Today's target is a putative integron gene cassette protein from bacteria. Integrons are genetic elements that capture and express mobile gene cassettes. The sequence shown may be only one domain of the full protein.

The target sequence: MPAVSVQITRYVDDHFPGFVECVIVDALGATHTFVEKVPVVSAESLSAASTYPCSGEIECEICREWQDAEGLAFSNVRIESPWGVESTSGEAEFTVSSSQLRHAGPCV

The binder is a nanobody of 116 residues, numbered straight along the chain rather than by an antibody scheme.

The starting binder sequence: EVQLVESGGGLVQAGGSLGLSCSASGLIFSLSKMGWYRQAPGKQREFVARIYVEGVILYADTVKGRFTISRDNAKNTVYLQMNSLKPEDTAVYYCSSIGPNFRKYWGQGTLVTVSS

The predicted pose of the binder on its target:
């Protein structure tokens, strides 16, 4: 399952299962903010006592890939799939640099 | 064919209360994450509250302790009870859903005006 890299910026809510704020910077340099359950963005057991910022990722669906005239690779992604993730403004589809993505491994 | 229809908006004095509801059709409501967003004039739409399929709830910091989201799966309806309303709560309130098809749907909005 592909995943987009995020920066987890702070712990925001201790109600089960714990919530963190994280950000994605899109291909145009715009920052998108998310508040999500810790397990959705991290394999670590994050808490208010953890060190921030830290790295995380959100699984996503890659809808389109292309290169620009300079050979830079871009991807359009939907983060709604598979965890139903959306930004604090209700957006869930973004254009990112392909370098921000962890693709599914080679053929299994 | 998916429809989300908000109701319950209106004019209320600061410190008052108002209950919103959102009736859903054309989707599998019990398998849908439901949420409320709001947009004040000239501002970006912002998250208010969401309720996950398993019953986990998240509120925006600005509404914690004042607003309560709930759902009734038998009625395909999600609610937002708003208490201790402030003028800065004035906005169009939108219902939203994400179901098992991972498509996001929006209602038309209902206007809430909080006067001082």
């Amino acid at each position: 399952m592909p995943a987009v890299s995020v920066q987890i910026t702070r712990y925001v809510d201790d109600h089960f299962p714990g919530f963190v704020e994280c950000v994605i910077v899109d291909a145009l340099g715009a920052t998108h903010t998310f508040v999500e359950k810790v397990p959705v963005v991290s394999a670590e057991s994050l808490s208010a006592a953890s060190t921030y910022p830290c790295s995380g990722e959100i699984e996503c669906e890659i809808c389109r890939e292309w290169q620009d005239a300079e050979g830079l690779a871009f991807s359009n992604v939907r983060i709604e799939s598979p965890w139903g993730v959306e930004s604090t403004s209700g957006e869930a589809e973004f254009t990112v640099s392909s370098s921000q993505l962890r693709h599914a491994g080679p053929c299994v | 064919e998916v429809q989300l229809v908000e109701s319950g908006g209106g004019l209320v004095q600061a410190g008052g209360s108002l209950g919103l509801s959102c009736s859903a059709s054309g989707l599998i409501f019990s398998l849908s994450k439901m949420g409320w967003y709001r947009q004040a004039p000239g501002k970006q739409r912002e998250f208010v509250a969401r309720i996950y399929v398993e019953g986990v709830i998240l509120y925006a910091d600005t509404v914690k302790g004042r607003f309560t989201i709930s759902r009734d799966n038998a009625k395909n309806t999600v609610y937002l009870q708003m208490n201790s309303l402030k003028p800065e709560d004035t906005a169009v309130y939108y219902c939203s859903s994400i179901g098992p098809n991972f498509r996001k749907y929006w209602g038309q909005g209902t206007l809430v005006t909080v006067s001082s």

Everything I report is a predicted effect on binding: structures and outcomes alike are computed, and none is measured.

The site on the target has two neighborhoods. One is mostly strand, with Phe19 and Val35 as greasy surface and Asp13, Glu36 and Lys37 as charges around them. The other is a run of loop from Glu80 to Gly90, with Glu86 as its prominent charge.

In the starting model, the binder's CDR2 covers the strands. Arg50 pairs with Glu36, Glu54 pairs with Lys37, and Tyr52, Val56 and Leu58 lie against Phe19. CDR3 covers the loop, where Ile98 meets Gly84, Phe102 meets Ser81 and Pro82, and Lys104 pairs with Glu86. Framework residues Tyr37, Gln44, Arg45, Phe47 and Trp106 line the loop's far end, from Glu86 to Gly90.

Each mutant is built on the running best, which at first is this starting binder.

## Mutant 1: positions 56, 58 and 104

The edits are Val56 to Thr, Leu58 to Ser and Lys104 to Pro. Val56 rests on the target's Phe19, and Leu58 on Phe19 and Val35. Lys104 forms a salt bridge with Glu86 and touches Gly90.

Per the run, this triple edit appears to compromise predicted binding severely, so the starting binder stays the running best. The model finds no reliable placement for the new side chains. A likely reason is that the set trades greasy surface for polar groups and gives up the positive charge facing Glu86.

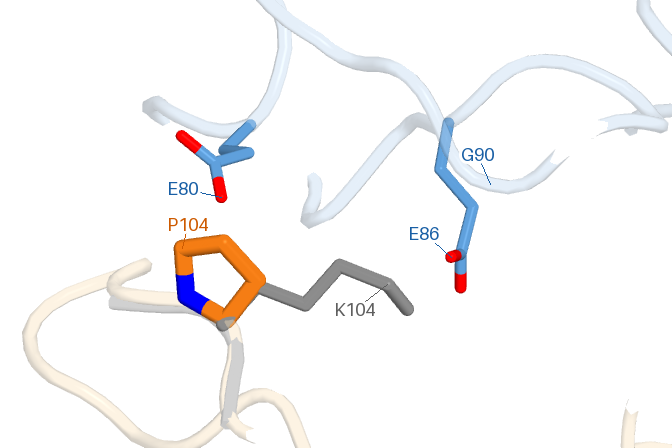
Lys104 (gray) to Pro (orange) in the binder, laid onto the earlier design's pose, with target residues Glu80, Glu86 and Gly90 in blue. Dashes in these pictures mark polar contacts in a single prediction; some don't hold up in repeat predictions, and the text doesn't count them.

## Mutant 2: positions 50, 56 and 104

Here the edits are Arg50 to Tyr, Val56 to Arg and Lys104 to His. Arg50 bridges to Glu36 and hydrogen-bonds to the backbone of Val35. Val56 and Lys104 have the contacts we just saw.

These CDR2 and CDR3 edits in the binder are predicted to weaken binding to the target by a wide margin, and the running best is unchanged. Again the new residues have no dependable pose. Arg56 would set a charge against greasy Phe19, and His104 is a weaker positive partner for Glu86. Either could contribute, but the trio can't be separated.

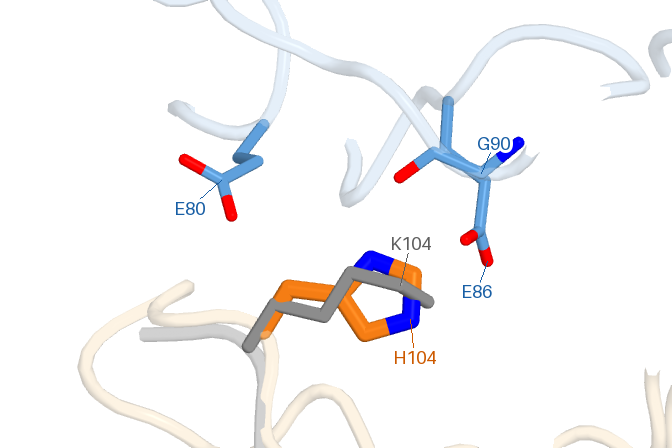
Lys104 to His in the binder, laid onto the earlier design's pose, near target residues Glu80, Glu86 and Gly90.

## Mutant 3: positions 52, 98 and 102

The edits are Tyr52 to Gln, Ile98 to Thr and Phe102 to Leu. Tyr52 lies on Phe19 and Lys37, and Ile98 on Gly84. Phe102 covers Ser81 and Pro82, while its backbone hydrogen-bonds to Arg78.

Per the model, the combination probably impairs recognition of the target, and the predicted drop is large. The running best stands. None of the three replacements is placed with confidence. Two aromatic rings and a greasy side chain give way to smaller or more polar groups, which probably costs contact surface.

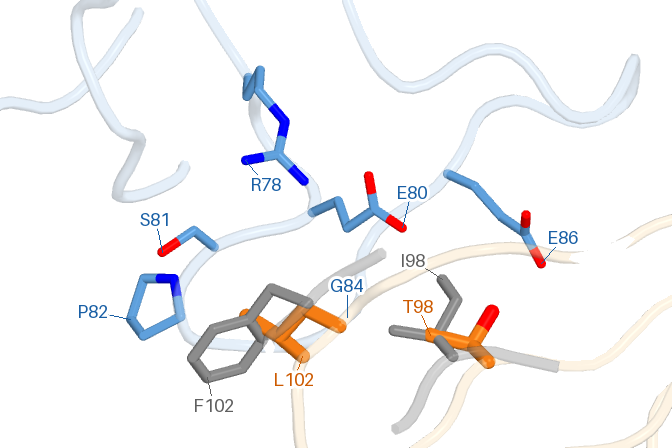
Phe102 to Leu and Ile98 to Thr in the binder, near target residues Arg78, Glu80, Ser81, Pro82, Gly84 and Glu86.

## Mutant 4: position 103

This is a single edit, Arg103 to Glu, in CDR3. The old arginine only grazes Arg78 and Glu80 on the target.

Per the run, Arg103 to Glu appears to boost predicted binding, a clear gain rather than a huge one. It is carried forward in the new running best. Glu103 makes no lasting contact of its own, so the contacts don't explain the gain. Removing a positive charge from the neighborhood of Arg78 may help, but Glu80 is close by too, so I hold that idea loosely.

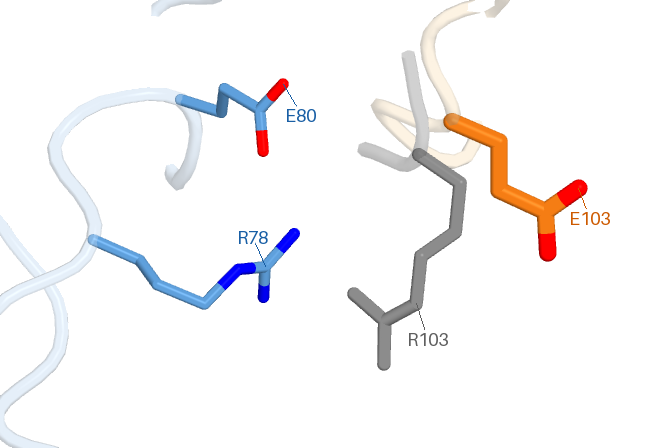
Arg103 to Glu in the binder, near target residues Arg78 and Glu80.

## Mutant 5: position 52

Another single edit, Tyr52 to His. In the running best, Tyr52 lies on Phe19 and Lys37 and hydrogen-bonds to Glu36.

This CDR2 edit in the binder is predicted to weaken binding to the target drastically, and the running best stays put. The model can't settle His52 in place. Histidine is smaller and more polar than tyrosine and has no hydroxyl, so it probably replaces neither the cover over Phe19 nor the link to Glu36.

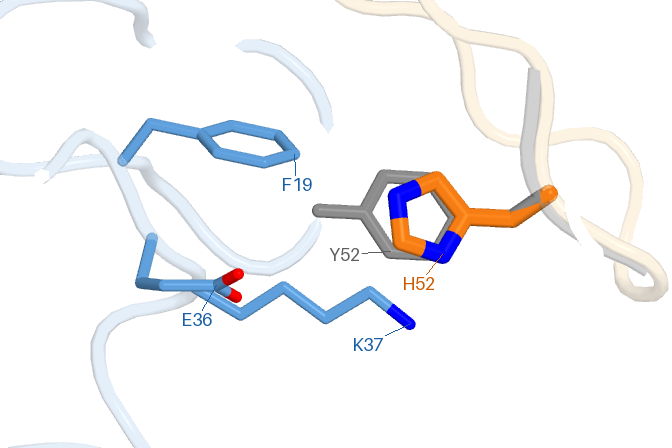
Tyr52 to His in the binder, laid onto the earlier design's pose, near target residues Phe19, Glu36 and Lys37.

## Mutant 6: positions 58 and 98

The edits are Leu58 to Val and Ile98 to Leu. Leu58 touches Asp13, Phe19 and Val35. Ile98 touches Gly84 and Glu86.

Per the model, this pair probably enhances recognition of the target, by a plain margin. Both edits are carried forward. Val58 keeps only Phe19 and Leu98 only Gly84, though Phe102 now reaches Gly84 as well. Tyr52 loses its hydrogen bond to Glu36. On contacts alone, this doesn't look like a gain. What we can say is that both positions stay greasy, and that the pair can't be split.

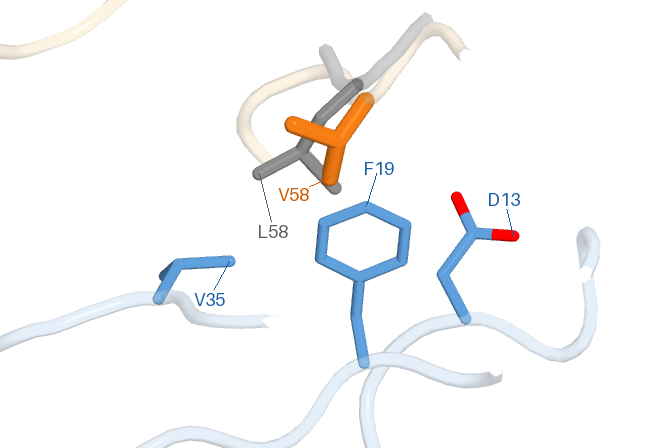
Leu58 to Val in the binder, near target residues Asp13, Phe19 and Val35.

## Mutant 7: positions 52 and 58

The edits are Tyr52 to Phe and Val58 to Asn. Tyr52 touches Phe19 and Lys37, and Val58 touches Phe19.

Per the run, the pair appears to compromise predicted binding heavily, so the running best is kept. Neither new side chain has a trustworthy position. Asn58 puts a polar group where a greasy one met Phe19, which is a plausible cause. Phe52 keeps the ring but drops the hydroxyl, and its share of the blame is unknown.

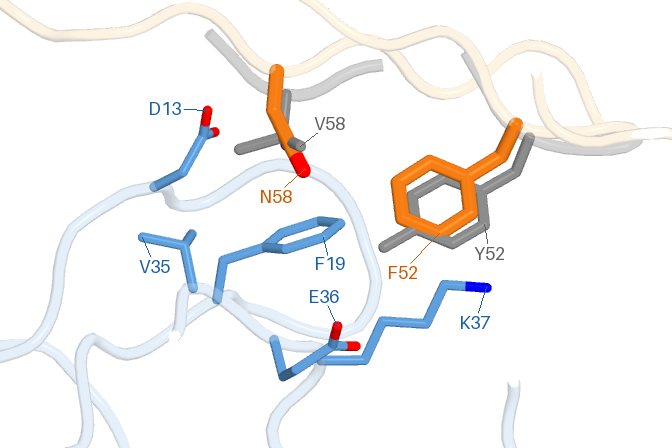
Tyr52 to Phe and Val58 to Asn in the binder, near target residues Asp13, Phe19, Val35, Glu36 and Lys37.

## Mutant 8: positions 50, 98 and 99

Now Arg50 to Tyr, Leu98 to Ile and Gly99 to Asp. Arg50 still bridges to Glu36 and bonds to the backbone of Val35. Leu98 sits on Gly84, and Gly99 has no lasting target contact.

These edits in the binder are predicted to weaken binding to the target greatly, and the running best remains. All three new residues lack a confident placement, so the contacts can't tell us which edit is responsible.

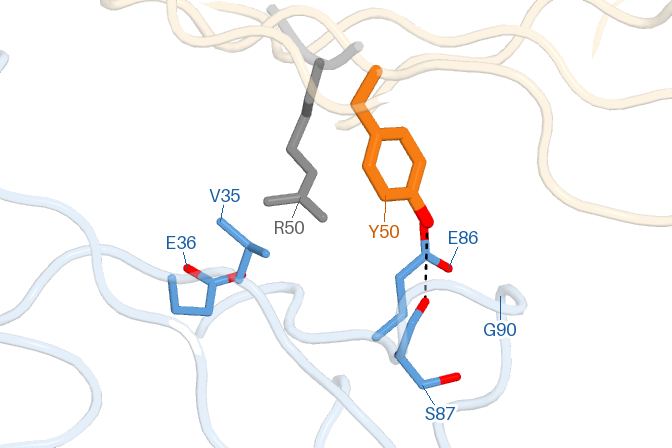
Arg50 to Tyr in the binder, near target residues Val35, Glu36, Glu86, Ser87 and Gly90.

## Mutant 9: positions 50 and 56

The edits are Arg50 to Val and Val56 to Asp. Arg50 has the same two links as before, and Val56 rests on Phe19.

Per the model, the pair probably impairs recognition of the target, a plain loss but not an extreme one. The running best holds. Asp56 does gain a salt bridge with Lys37, and Tyr52 regains its bond to Glu36. But Val50 touches nothing steadily, and both Val56 and Tyr52 give up Phe19. The new charge pair probably doesn't repay that lost greasy contact.

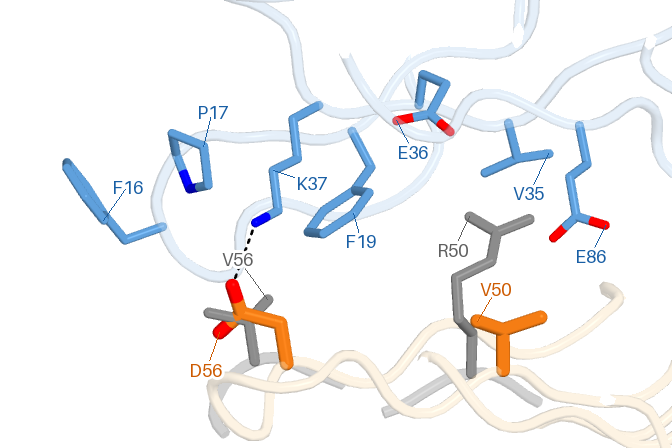
Val56 to Asp and Arg50 to Val in the binder, near target residues Phe16, Pro17, Phe19, Val35, Glu36, Lys37 and Glu86.

## Mutant 10: positions 29, 50 and 98

The edits are Phe29 to Val, Arg50 to Tyr and Leu98 to Ile. Phe29, in CDR1, has no steady target contact. Arg50 holds Glu36 and the Val35 backbone, and Leu98 sits on Gly84.

Per the run, this trio appears to boost predicted binding by a large margin, and all three edits are carried forward. Tyr50 now lies on Glu86 and hydrogen-bonds to the backbone of Ser87. Ile98 spans Glu80, Gly84 and Glu86. Lys33 picks up a salt bridge with Glu36, perhaps because Arg50 no longer occupies that partner. Mutant 8 shared the edits at 50 and 98, so the difference lies in Asp99 there or Val29 here; which one matters is open.

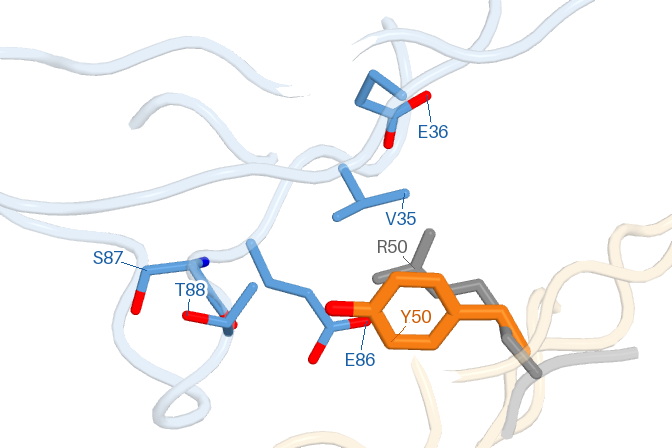
Arg50 to Tyr in the binder, near target residues Val35, Glu36, Glu86, Ser87 and Thr88.

## Mutant 11: position 54

A single edit, Glu54 to Leu. Glu54 forms a salt bridge with the target's Lys37.

This CDR2 edit in the binder is predicted to weaken binding to the target very strongly, so the running best stays. Leu54 gets no confident pose. Leucine has no charge to offer Lys37, and that is the likely reason.

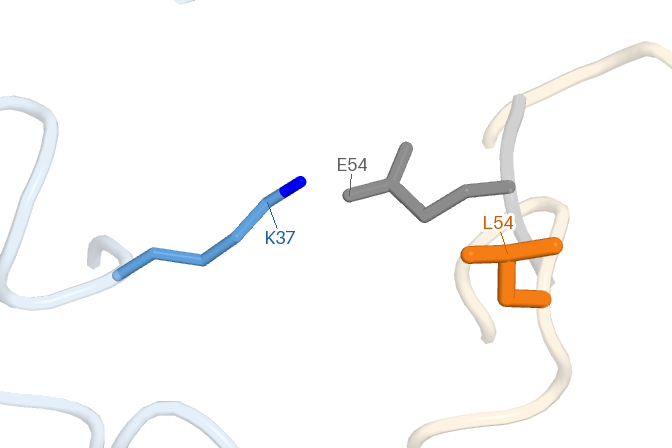
Glu54 to Leu in the binder, near target residue Lys37.

## Mutant 12: positions 52 and 96

The edits are Tyr52 to Leu and Ser96 to Arg. Tyr52 covers Phe19, Glu36 and Lys37 and hydrogen-bonds to Glu36. Ser96 has only a faint contact with Glu86.

Per the model, the pair probably impairs recognition of the target, again by a lot, and the running best is unchanged. Neither replacement is placed reliably. Leu52 is greasy but has neither ring nor hydroxyl, which may be the main cost, though Arg96 isn't cleared.

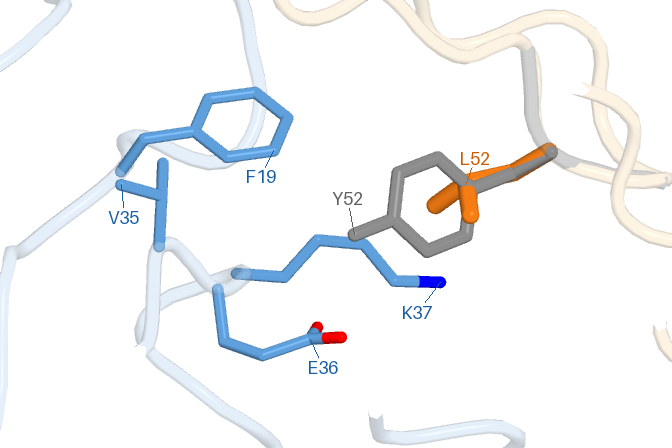
Tyr52 to Leu in the binder, laid onto the earlier design's pose, near target residues Phe19, Val35, Glu36 and Lys37.

## Mutant 13: positions 54, 58 and 98

The edits are Glu54 to Asp, Val58 to Phe and Ile98 to Leu. Glu54 bridges to Lys37, Val58 touches Phe19 and Val35, and Ile98 spans Glu80, Gly84 and Glu86.

Per the run, the trio appears to compromise predicted binding badly, and the running best stands. Asp54 keeps its salt bridge, and Phe58 even adds Val12 and Asp13. Yet Leu98 loses Glu86, Tyr37 loses contacts at Glu86 and Ser87, and Tyr52 loses its bond to Glu36. The extra bulk at 58 may disturb its surroundings, but that remains a guess.

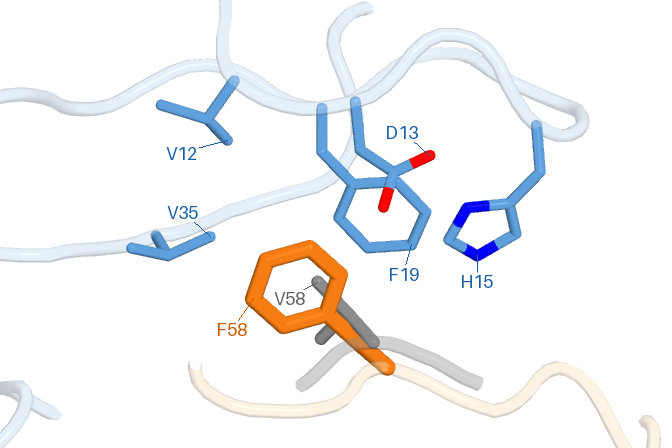
Val58 to Phe in the binder, near target residues Val12, Asp13, His15, Phe19 and Val35.

## Mutant 14: positions 50, 54 and 56

The edits are Tyr50 to Phe, Glu54 to Gln and Val56 to Phe. Tyr50 lies on Glu86 and bonds to the Ser87 backbone. Glu54 bridges to Lys37, and Val56 rests on Phe19.

These three CDR2 edits in the binder are predicted to weaken binding to the target severely, so the running best is retained. Phe50 keeps Glu86 but, lacking a hydroxyl, loses the Ser87 bond. Gln54 has no charge and only brushes Lys37. Phe56 shifts to Phe16, Pro17 and Lys37. Any of these could hurt.

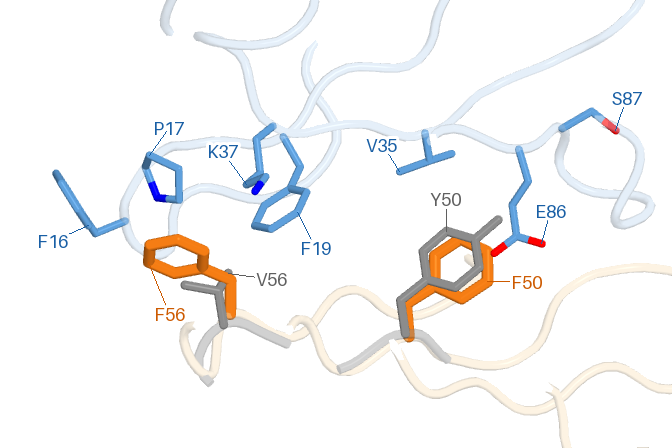
Val56 to Phe and Tyr50 to Phe in the binder, near target residues Phe16, Pro17, Phe19, Val35, Lys37, Glu86 and Ser87.

## Mutant 15: position 56

Val56 to Phe again, this time alone. Val56 rests on Phe19.

Per the model, this edit probably impairs recognition of the target, and by a large margin even on its own. The running best is kept. Phe56 makes only slight contact with Phe19. Across the interface, Ile98 loses Glu80 and the Phe102 backbone loses its hydrogen bond to Arg78. The ring is probably too big for this spot.

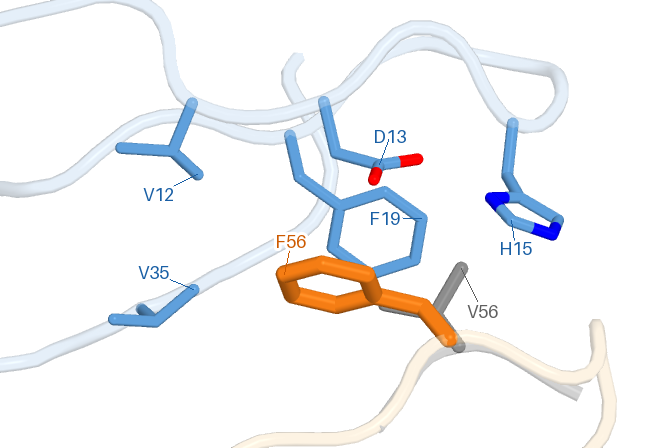
Val56 to Phe, with the old binder laid onto the new pose, near target residues Val12, Asp13, His15, Phe19 and Val35.

## Mutant 16: positions 54, 96 and 104

The edits are Glu54 to Ser, Ser96 to Gln and Lys104 to Thr. Glu54 bridges to Lys37, Ser96 has its faint contact with Glu86, and Lys104 bridges to Glu86 and touches Gly90.

Per the run, the trio appears to compromise predicted binding profoundly, and the running best remains. None of the new side chains has a dependable pose. Two charged partners are replaced by neutral ones, which probably matters most.

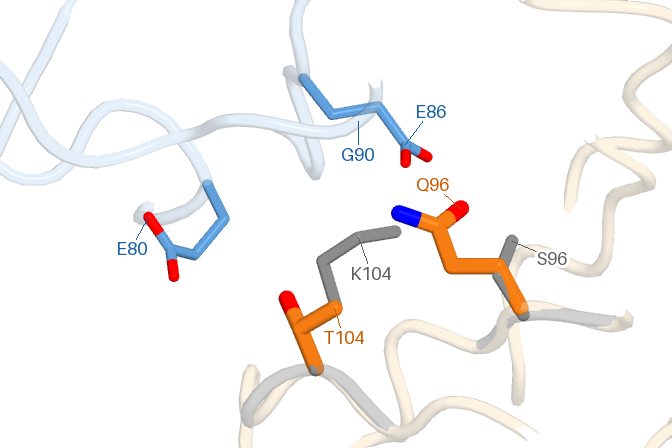
Lys104 to Thr and Ser96 to Gln in the binder, laid onto the earlier design's pose, near target residues Glu80, Glu86 and Gly90.

## Where we end up

The overall best is mutant 10, predicted to be far better than the start. It differs from the start by Phe29 to Val, Arg50 to Tyr, Leu58 to Val and Arg103 to Glu; position 98 is back to isoleucine.

The final binder sequence: EVQLVESGGGLVQAGGSLGLSCSASGLIVSLSKMGWYRQAPGKQREFVAYIYVEGVIVYADTVKGRFTISRDNAKNTVYLQMNSLKPEDTAVYYCSSIGPNFEKYWGQGTLVTVSS

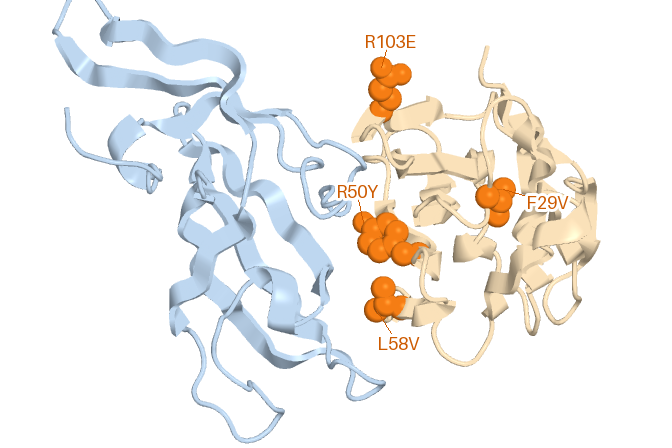
The whole final complex, target in pale blue and binder in pale orange, with the side chains that differ from the start as orange spheres.

## What this target wants from a binder

Over the strands, the predictions favor a tyrosine at 52, covering Phe19 and reaching Glu36. Histidine alone fails there, and glutamine, phenylalanine and leucine all sit in losing sets. Position 54 wants a negative charge for Lys37: leucine alone fails, while aspartate keeps the bridge but was tried only in a losing set. Position 56 favors compact, greasy valine, since phenylalanine alone costs a great deal. Position 58 also seems to want modest greasy bulk, with valine doing well and serine, asparagine and phenylalanine appearing only in losing sets.

Over the loop, Lys104 looks worth keeping opposite Glu86, though its replacements never came alone. Position 98 suits a greasy side chain, and isoleucine is in the best design. Tyrosine at 50 works there too, but it also appears in two losing sets, so its value seems to depend on its companions. At 103, glutamate is favored over arginine for reasons the contacts leave unclear.

What to avoid, as far as these predictions go, is polar groups or excess bulk against Phe19, and neutral residues where Lys37 or Glu86 expects a charged partner.